The target is an anti-anti-sigma regulatory factor from Bacillaceae. Its site is a mostly helical surface where nonpolar side chains lie among charged and polar ones, and the binder is a nanobody. All structures and binding effects described here are computed, and none is measured.

Target sequence: MVPITKGIAILPLIGEVDTERATLLLEETLKKANELKLSHLLFDLSGVMIVDTMVAHQIFKIVDALGLLGVKTILIGIRPEVAQTMIQLGIDFSKITIEANLEQALLGLNLTIDTLG

Starting nanobody: QVQLQESGGGLVQAGGSLRLSCTTSGLGDNIIELSWFRQAPGEEREFVGAILLGWGLSDYADSVKGRFTISRDNAKNTFYLQMNSLKTEDTAVYYCAAWEILDLKEGRLNEYWGQGTQVTVSS

This is the structural model for those sequences.
Amino acid sequence: MVPITKGIAILPLIGEVDTERATLLLEETLKKANELKLSHLLFDLSGVMIVDTMVAHQIFKIVDALGLLGVKTILIGIRPEVAQTMIQLGIDFSKITIEANLEQALLGLNLTIDTLG
Amino acid sequence: QVQLQESGGGLVQAGGSLRLSCTTSGLGDNIIELSWFRQAPGEEREFVGAILLGWGLSDYADSVKGRFTISRDNAKNTFYLQMNSLKTEDTAVYYCAAWEILDLKEGRLNEYWGQGTQVTVSS
């Protein structure tokens, strides 16, 4: 997890997601989000090439847990084929904020790369 | 106190169907997942499937995918495992489990387990 500015961090998901790694990631993500007093986490999925029910389940488990902590999640970097698969799995995208990339997510938060120092 | 109680197990012929129920009590708002596991004699406990409560999203073990379905009835505090096209290798004690975030600030998780219900699939 990489802090961007006060209250906002990015979490890149790289490689394959499995159940054991997802549990460790969930625990560490919650702890770090609390330590940094995050209001928002940008969840970067650009490294996720394939999504099935297991991968989707683990991603949204983290999203739900952060929601309980009061942290809003923004998904970024979702590949078109991954987005299509998520829709086919029945994921309701109206329930989550999605942006194309980091720049667009920051614009939605009234931030620009130039203002982040 | 969190309690999970399975019911609906029994004897069924191969190719048949059975629906298991897991009645829950004492679950707080920090329960994020409900799941089913099974254990055959002399084997380790095996993941069957899970449902993510906030999204209704389910995941299943490859061995049961397409045959088993998890569902829930929030009004009854109950979730179900619908088992279709049962095979003799599905014979096991079935357990429901709940995953709780015990300490949100420290990221600690806890698991609660039911007592189990026997499913026997005869040829």

Numbering runs sequentially along each chain, without an antibody scheme. At the start, the binder's CDR1 loop meets target H57 and K61, CDR2 lies along the target helix carrying T53, H57, F60 and D64, and CDR3 reaches the patch around target L26, L30 and L68. Each mutant is made from and compared with the incumbent, the best design so far. Substitutions are always in the binder.

## L57V

Is the L57V mutant a weaker or stronger partner for the target? Weaker, by prediction. In CDR2, binder L57 rests against target A56 and H57 and makes a backbone hydrogen bond to the latter. With valine, no reliable pose emerges. The shorter, beta-branched side chain may lack the reach or distort the loop, and leucine stays.

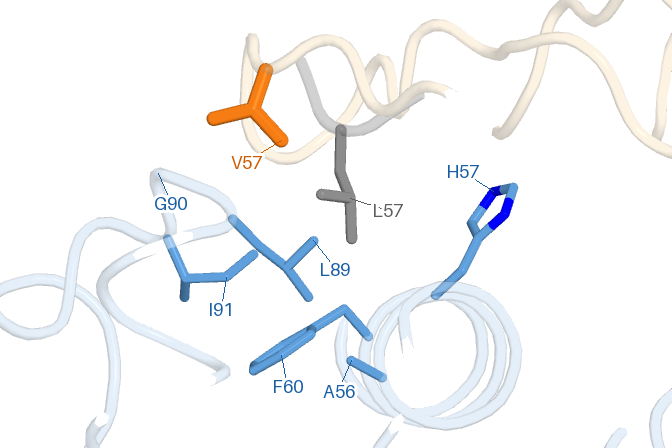
L57V is shown with the old side chain gray, the new one orange, and target residues including A56, H57, F60 and I91 blue. Dashes in these pictures mark polar contacts in a single prediction; the description keeps to bonds found in a majority of the models.

## G107I and E111D

Will the target be bound less tightly after G107I and E111D? No, the prediction is more tightly. In CDR3, G107 only grazes target E27, L30 and K31, whereas isoleucine settles against target L30, K31, N34 and L69. Binder position 111 has no lasting contact before or after.

The added nonpolar packing is a plausible cause, although neither substitution is tested alone. Both are carried forward.

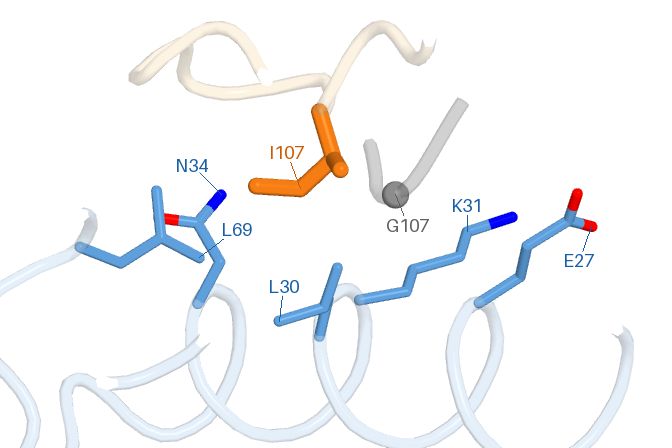
G107I is shown beside target E27, L30, K31, N34 and L69.

## L52N and W99V

How would binding shift if the binder took on L52N and W99V? It is predicted to weaken greatly. L52 in CDR2 lies against target H57, F60 and K61, and W99 in CDR3 against target L26 and K61. The mutant cannot be placed with confidence and is dropped. Making one side chain polar and the other small may strip away the packing around target K61.

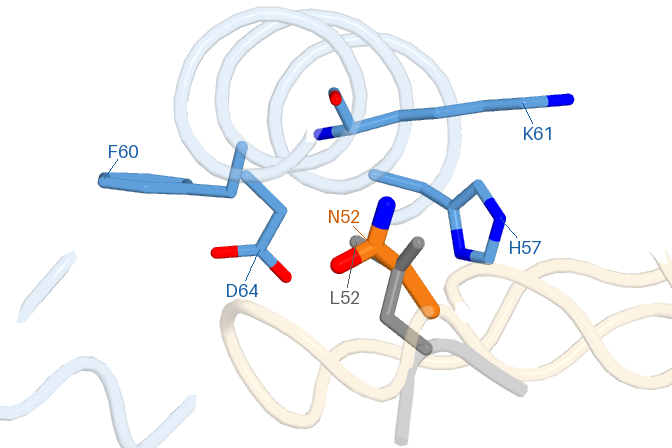
L52N is laid onto the incumbent's pose near target H57, F60, K61 and D64.

## W55S and W99F

Does the mutant with W55S and W99F retain, exceed or fall short of the incumbent's binding? It is predicted to exceed it. In CDR2, W55 contacts target F60, D64, K95 and I96. Serine gives up the last two, but still touches F60 and hydrogen bonds to D64, now through its backbone as well. The backbone of binder G54 also switches from target K95 to D64. F99 keeps tryptophan's contacts with target L26 and K61.

A smaller residue may let CDR2 close around the target's carboxylate, but the credit cannot be divided. Both substitutions join the incumbent.

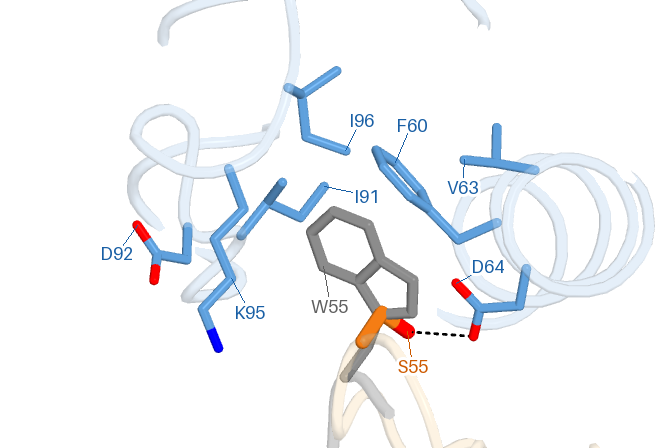
W55S is shown with target residues including F60, D64, K95 and I96.

## E33Q and L52F

Do E33Q and L52F make a weaker or stronger partner? Much weaker, the prediction says. E33 in CDR1 hydrogen bonds to target H57 and forms a salt bridge with target K61, both of which binder L52 also touches. Glutamine removes the charge while phenylalanine adds bulk nearby. Either could explain why no dependable pose is found, and neither is kept.

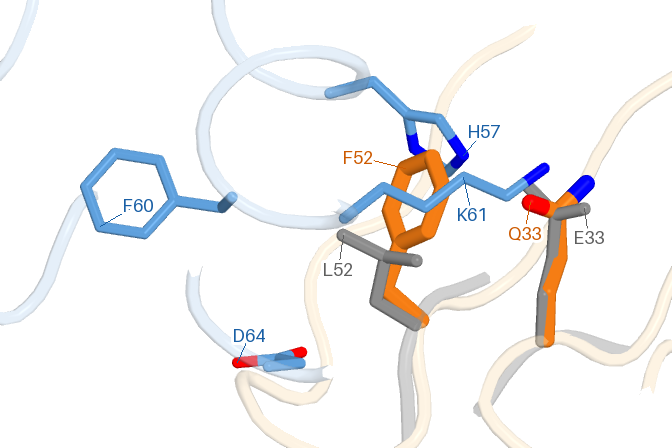
E33Q and L52F are laid onto the incumbent's pose near target H57, F60, K61 and D64.

## L52I and D59H

Will the target be held less tightly after L52I and D59H? Yes, far less tightly, as modelled. I52 keeps leucine's partners and adds target D64. H59 in CDR2 still touches target T53, M54 and H57, but lacks aspartate's hydrogen bond to T53, and binder S55 loses a hydrogen bond to target D64. These polar losses may outweigh the extra packing, and the incumbent stands.

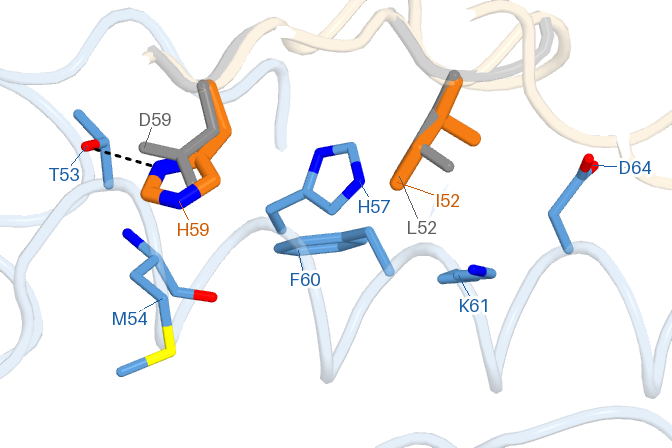
L52I and D59H are shown with target T53, M54, H57, F60, K61 and D64.

## I32E and G54H

How would binding shift with I32E and G54H? It is expected to weaken sharply. I32 in CDR1 contacts target K61, A65 and L68. Glutamate keeps the last two but brings a negative charge close to target D64. H54 keeps glycine's backbone bond and adds packing against target D64, G67 and L68, while binder D59 loses its bond to target T53. Charge repulsion is a likely contributor, and the pair is discarded.

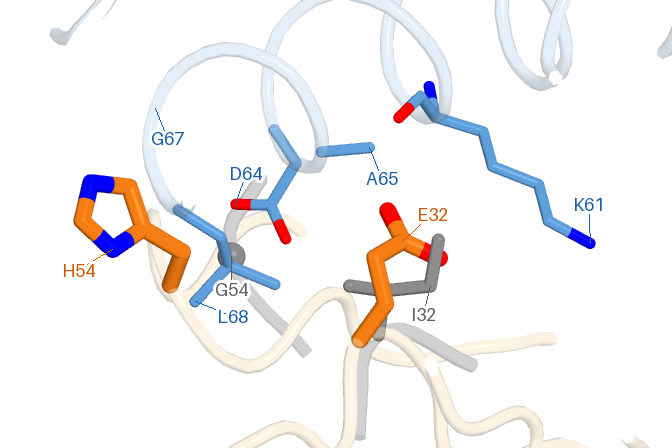
I32E and G54H are shown with target K61, D64, A65, G67 and L68.

## L52F and L109F

Does the mutant with L52F and L109F match, exceed or fall short of the incumbent? Its computed binding falls short. F52 adds target D64 to leucine's partners, and F109 in CDR3 touches target E27 just as leucine does. However, binder I32 and E33 stop packing against target K61, and binder S55 leaves target F60. The larger rings may displace their neighbours, and both leucines stay.

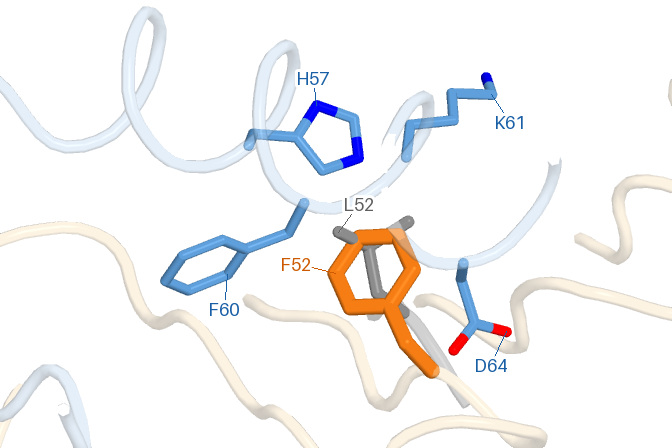
L52F is shown beside target H57, F60, K61 and D64.

## E33M and I107E

Is the mutant with E33M and I107E a weaker or stronger partner? Far weaker, by prediction, and without a credible pose. Methionine cannot replace the salt bridge from E33 to target K61, and glutamate puts a charge where I107 meets target L30 and L69. Either mismatch could be responsible, and neither change is kept.

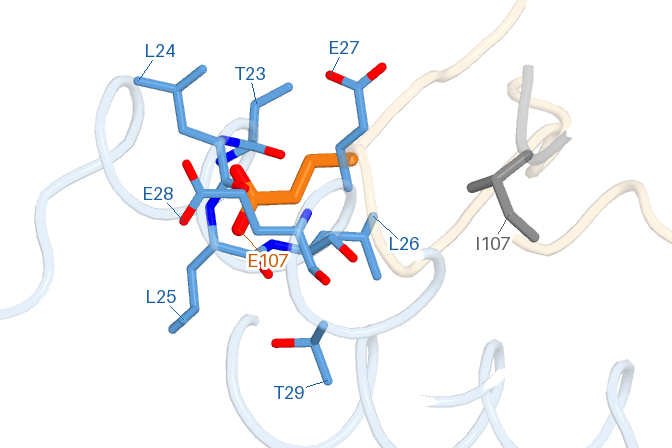
I107E is laid onto the incumbent's pose with target residues T23 through T29.

## L52V and I101P

Will binding be looser after L52V and I101P? Yes, it is predicted to be much looser. Valine shortens the side chain that meets target H57, F60 and K61. Proline replaces an isoleucine touching target A65 and restricts the CDR3 backbone. The discarded mutant has no trustworthy pose to show which matters more.

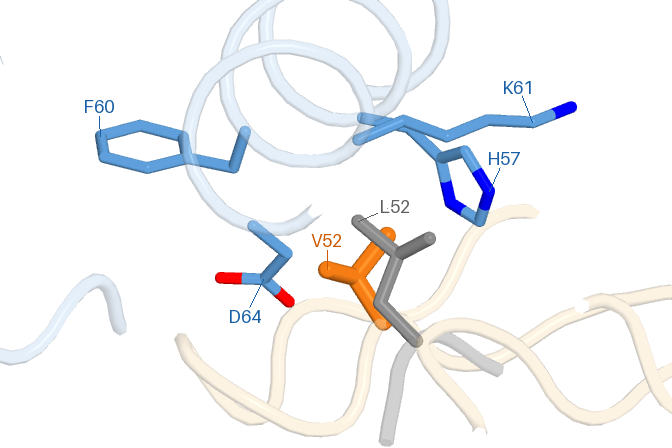
L52V is shown near target H57, F60, K61 and D64.

## I101T

How would binding shift if the binder took on I101T alone? Modelled binding weakens greatly, and the nanobody's placement becomes uncertain. Threonine is branched like isoleucine, but smaller and more polar. This suggests that nonpolar bulk matters beside target A65, for the contact itself or for the loop's shape. Isoleucine stays.

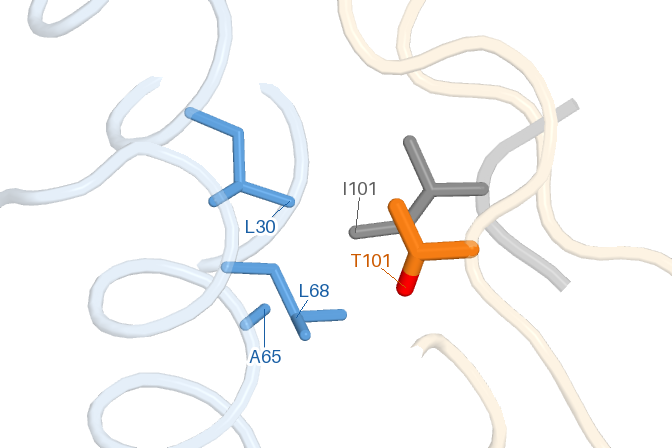
I101T is shown with target L30, A65 and L68.

## F99D

Does the F99D mutant retain, exceed or fall short of the incumbent's binding? It roughly retains it, by prediction. F99 lies against target L26 and K61, whereas aspartate forms a salt bridge with that lysine, and binder L109 picks up the contact with target L26. Charge pairing seems to offset the lost packing. Without a clear gain, F99 stays.

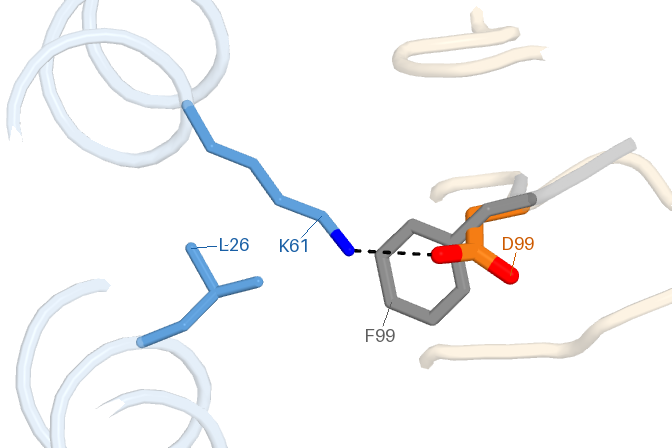
F99D is shown beside target L26 and K61.

## E33W

Is the E33W mutant a weaker or stronger partner? Much weaker, as computed, with no convincing bound arrangement. A large neutral ring replaces the carboxylate that engages target H57 and K61. This single substitution shows that the position matters, although lost charge and crowding could both contribute. Glutamate stays.

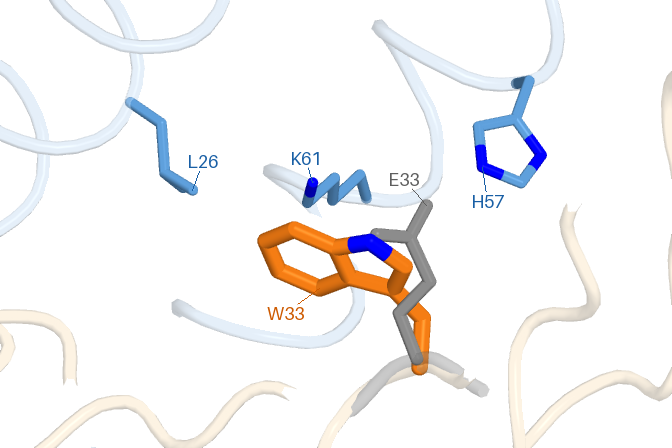
E33W is laid onto the incumbent's pose near target L26, H57 and K61.

## E33D

Will the target be bound less tightly after E33D? Yes, less tightly, according to the prediction. Aspartate keeps the salt bridge with target K61, but loses the packing against it and the hydrogen bond to target H57. The penalty is milder than with tryptophan, suggesting that charge does part of the job and glutamate's extra length does the rest. E33 is retained.

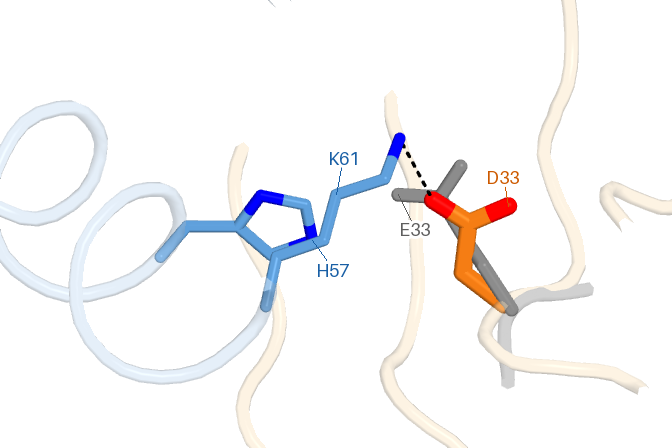
E33D is shown beside target H57 and K61.

## S55R and I101F

How would binding respond to S55R and I101F? It is predicted to weaken markedly. R55 trades serine's hydrogen bonds to target D64 for a salt bridge, and reaches target I96 and the backbone of target D92. Binder position 101 moves from target A65 to L68, and binder G54 loses its backbone bond to target D64.

The new contacts may not repay the disturbed hydrogen bonds, or the ring at 101 may fit poorly. The incumbent stands.

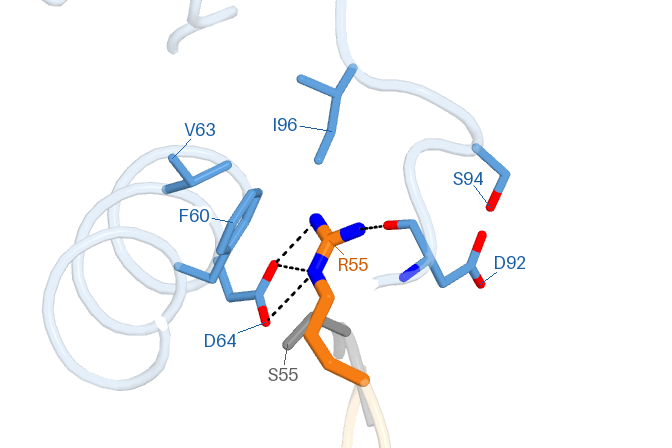
S55R is shown with target residues including F60, D64, D92 and I96.

## E100V

Does the E100V mutant match, exceed or fall short of the incumbent? Its predicted binding exceeds the incumbent's. Neither residue at this CDR3 position touches the target steadily. Elsewhere, binder L109 gains target L30, binder I32 loses target K61 and L68, and binder D59 loses target M54. These contacts do not explain the gain. E100V is carried forward.

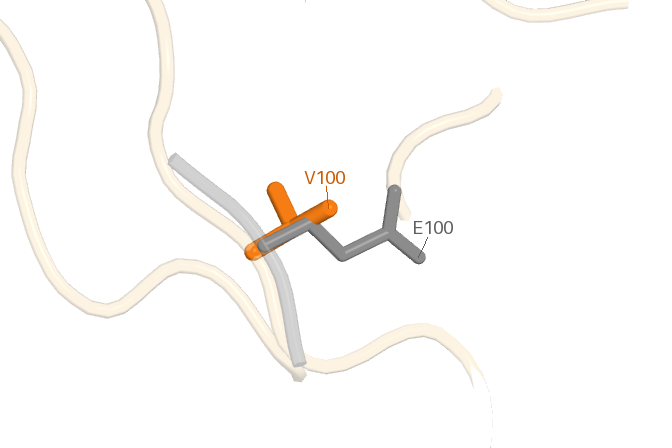
E100V is shown with no target residue close enough to draw.

## L52D and L53F

Do L52D and L53F make a weaker or stronger partner? Far weaker, as modelled, and no pose is well supported. Aspartate puts a charge where L52 meets target H57, F60 and K61, while phenylalanine enlarges a CDR2 residue that only brushes target D64. Burying a carboxylate may be costly, but its effect is not isolated. Both are dropped.

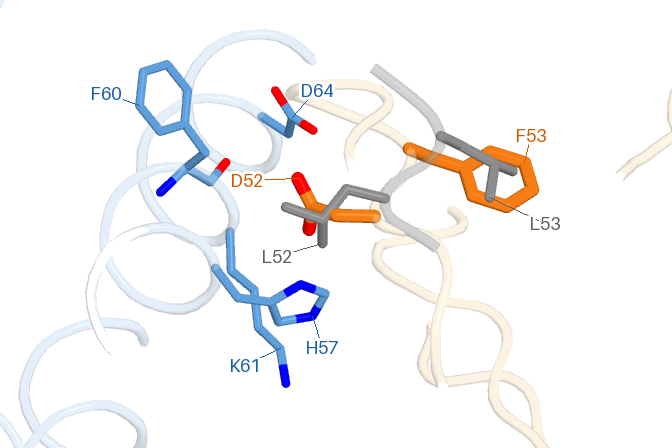
L52D and L53F are laid onto the incumbent's pose near target H57, F60, K61 and D64.

## S58T and L104I

Will the target be held less tightly after S58T and L104I? No, about equally tightly, by prediction. S58 in CDR2 skims target H57, and threonine makes no steady contact. L104 in CDR3 grazes target N34, L68 and L69, while isoleucine rests against L69. Binder L57 loses target I91. These small changes may cancel, and the incumbent stays.

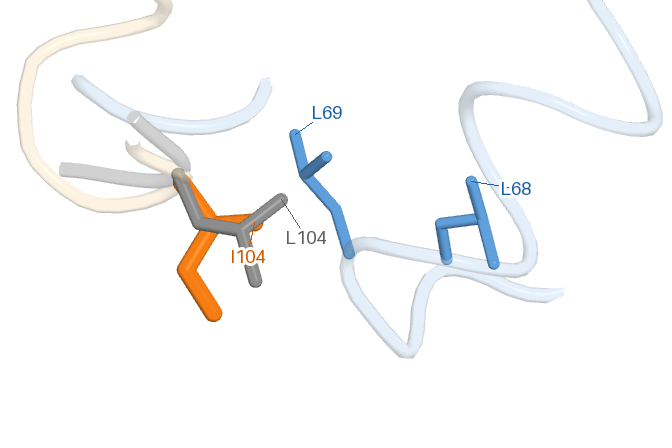
L104I is shown beside target L68 and L69.

## The resulting design

The best design overall carries W55S, W99F, E100V, G107I and E111D. It is predicted to bind far better than the starting nanobody, with moderate confidence in its modelled interface.

Final sequence: QVQLQESGGGLVQAGGSLRLSCTTSGLGDNIIELSWFRQAPGEEREFVGAILLGSGLSDYADSVKGRFTISRDNAKNTFYLQMNSLKTEDTAVYYCAAFVILDLKEIRLNDYWGQGTQVTVSS

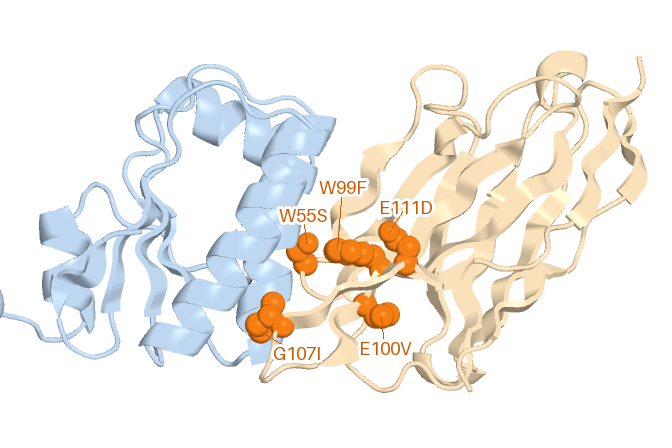
The final complex is shown with the target pale blue, the binder pale orange and the side chains that differ from the start as orange spheres.

## What this target wants

Around target H57, F60 and K61, the predictions favor glutamate at binder position 33, for its charge and reach, and leucines at 52 and 57. Every mutant that replaces L52 fares worse, although each carries a second substitution. Small residues at binder 54 and 55 appear to suit hydrogen bonding to target D64, and binder D59 is worth keeping beside target T53.

In CDR3, the predictions favor isoleucine at 101, near target A65 and L68, and apparently at 107, against target L30 and L69. Binder position 99 can meet target K61 with either phenylalanine or aspartate, and valine is preferred to glutamate at 100 for reasons the contacts leave open.

The predictions argue against shortening binder E33 or L57 and against a polar residue at 101. Paired substitutions also caution against acids at binder 32, 52 or 107 and extra bulk at 52, 54 or 55. New contacts alone are a poor guide, since several mutants gain them, give up existing ones and lose predicted affinity.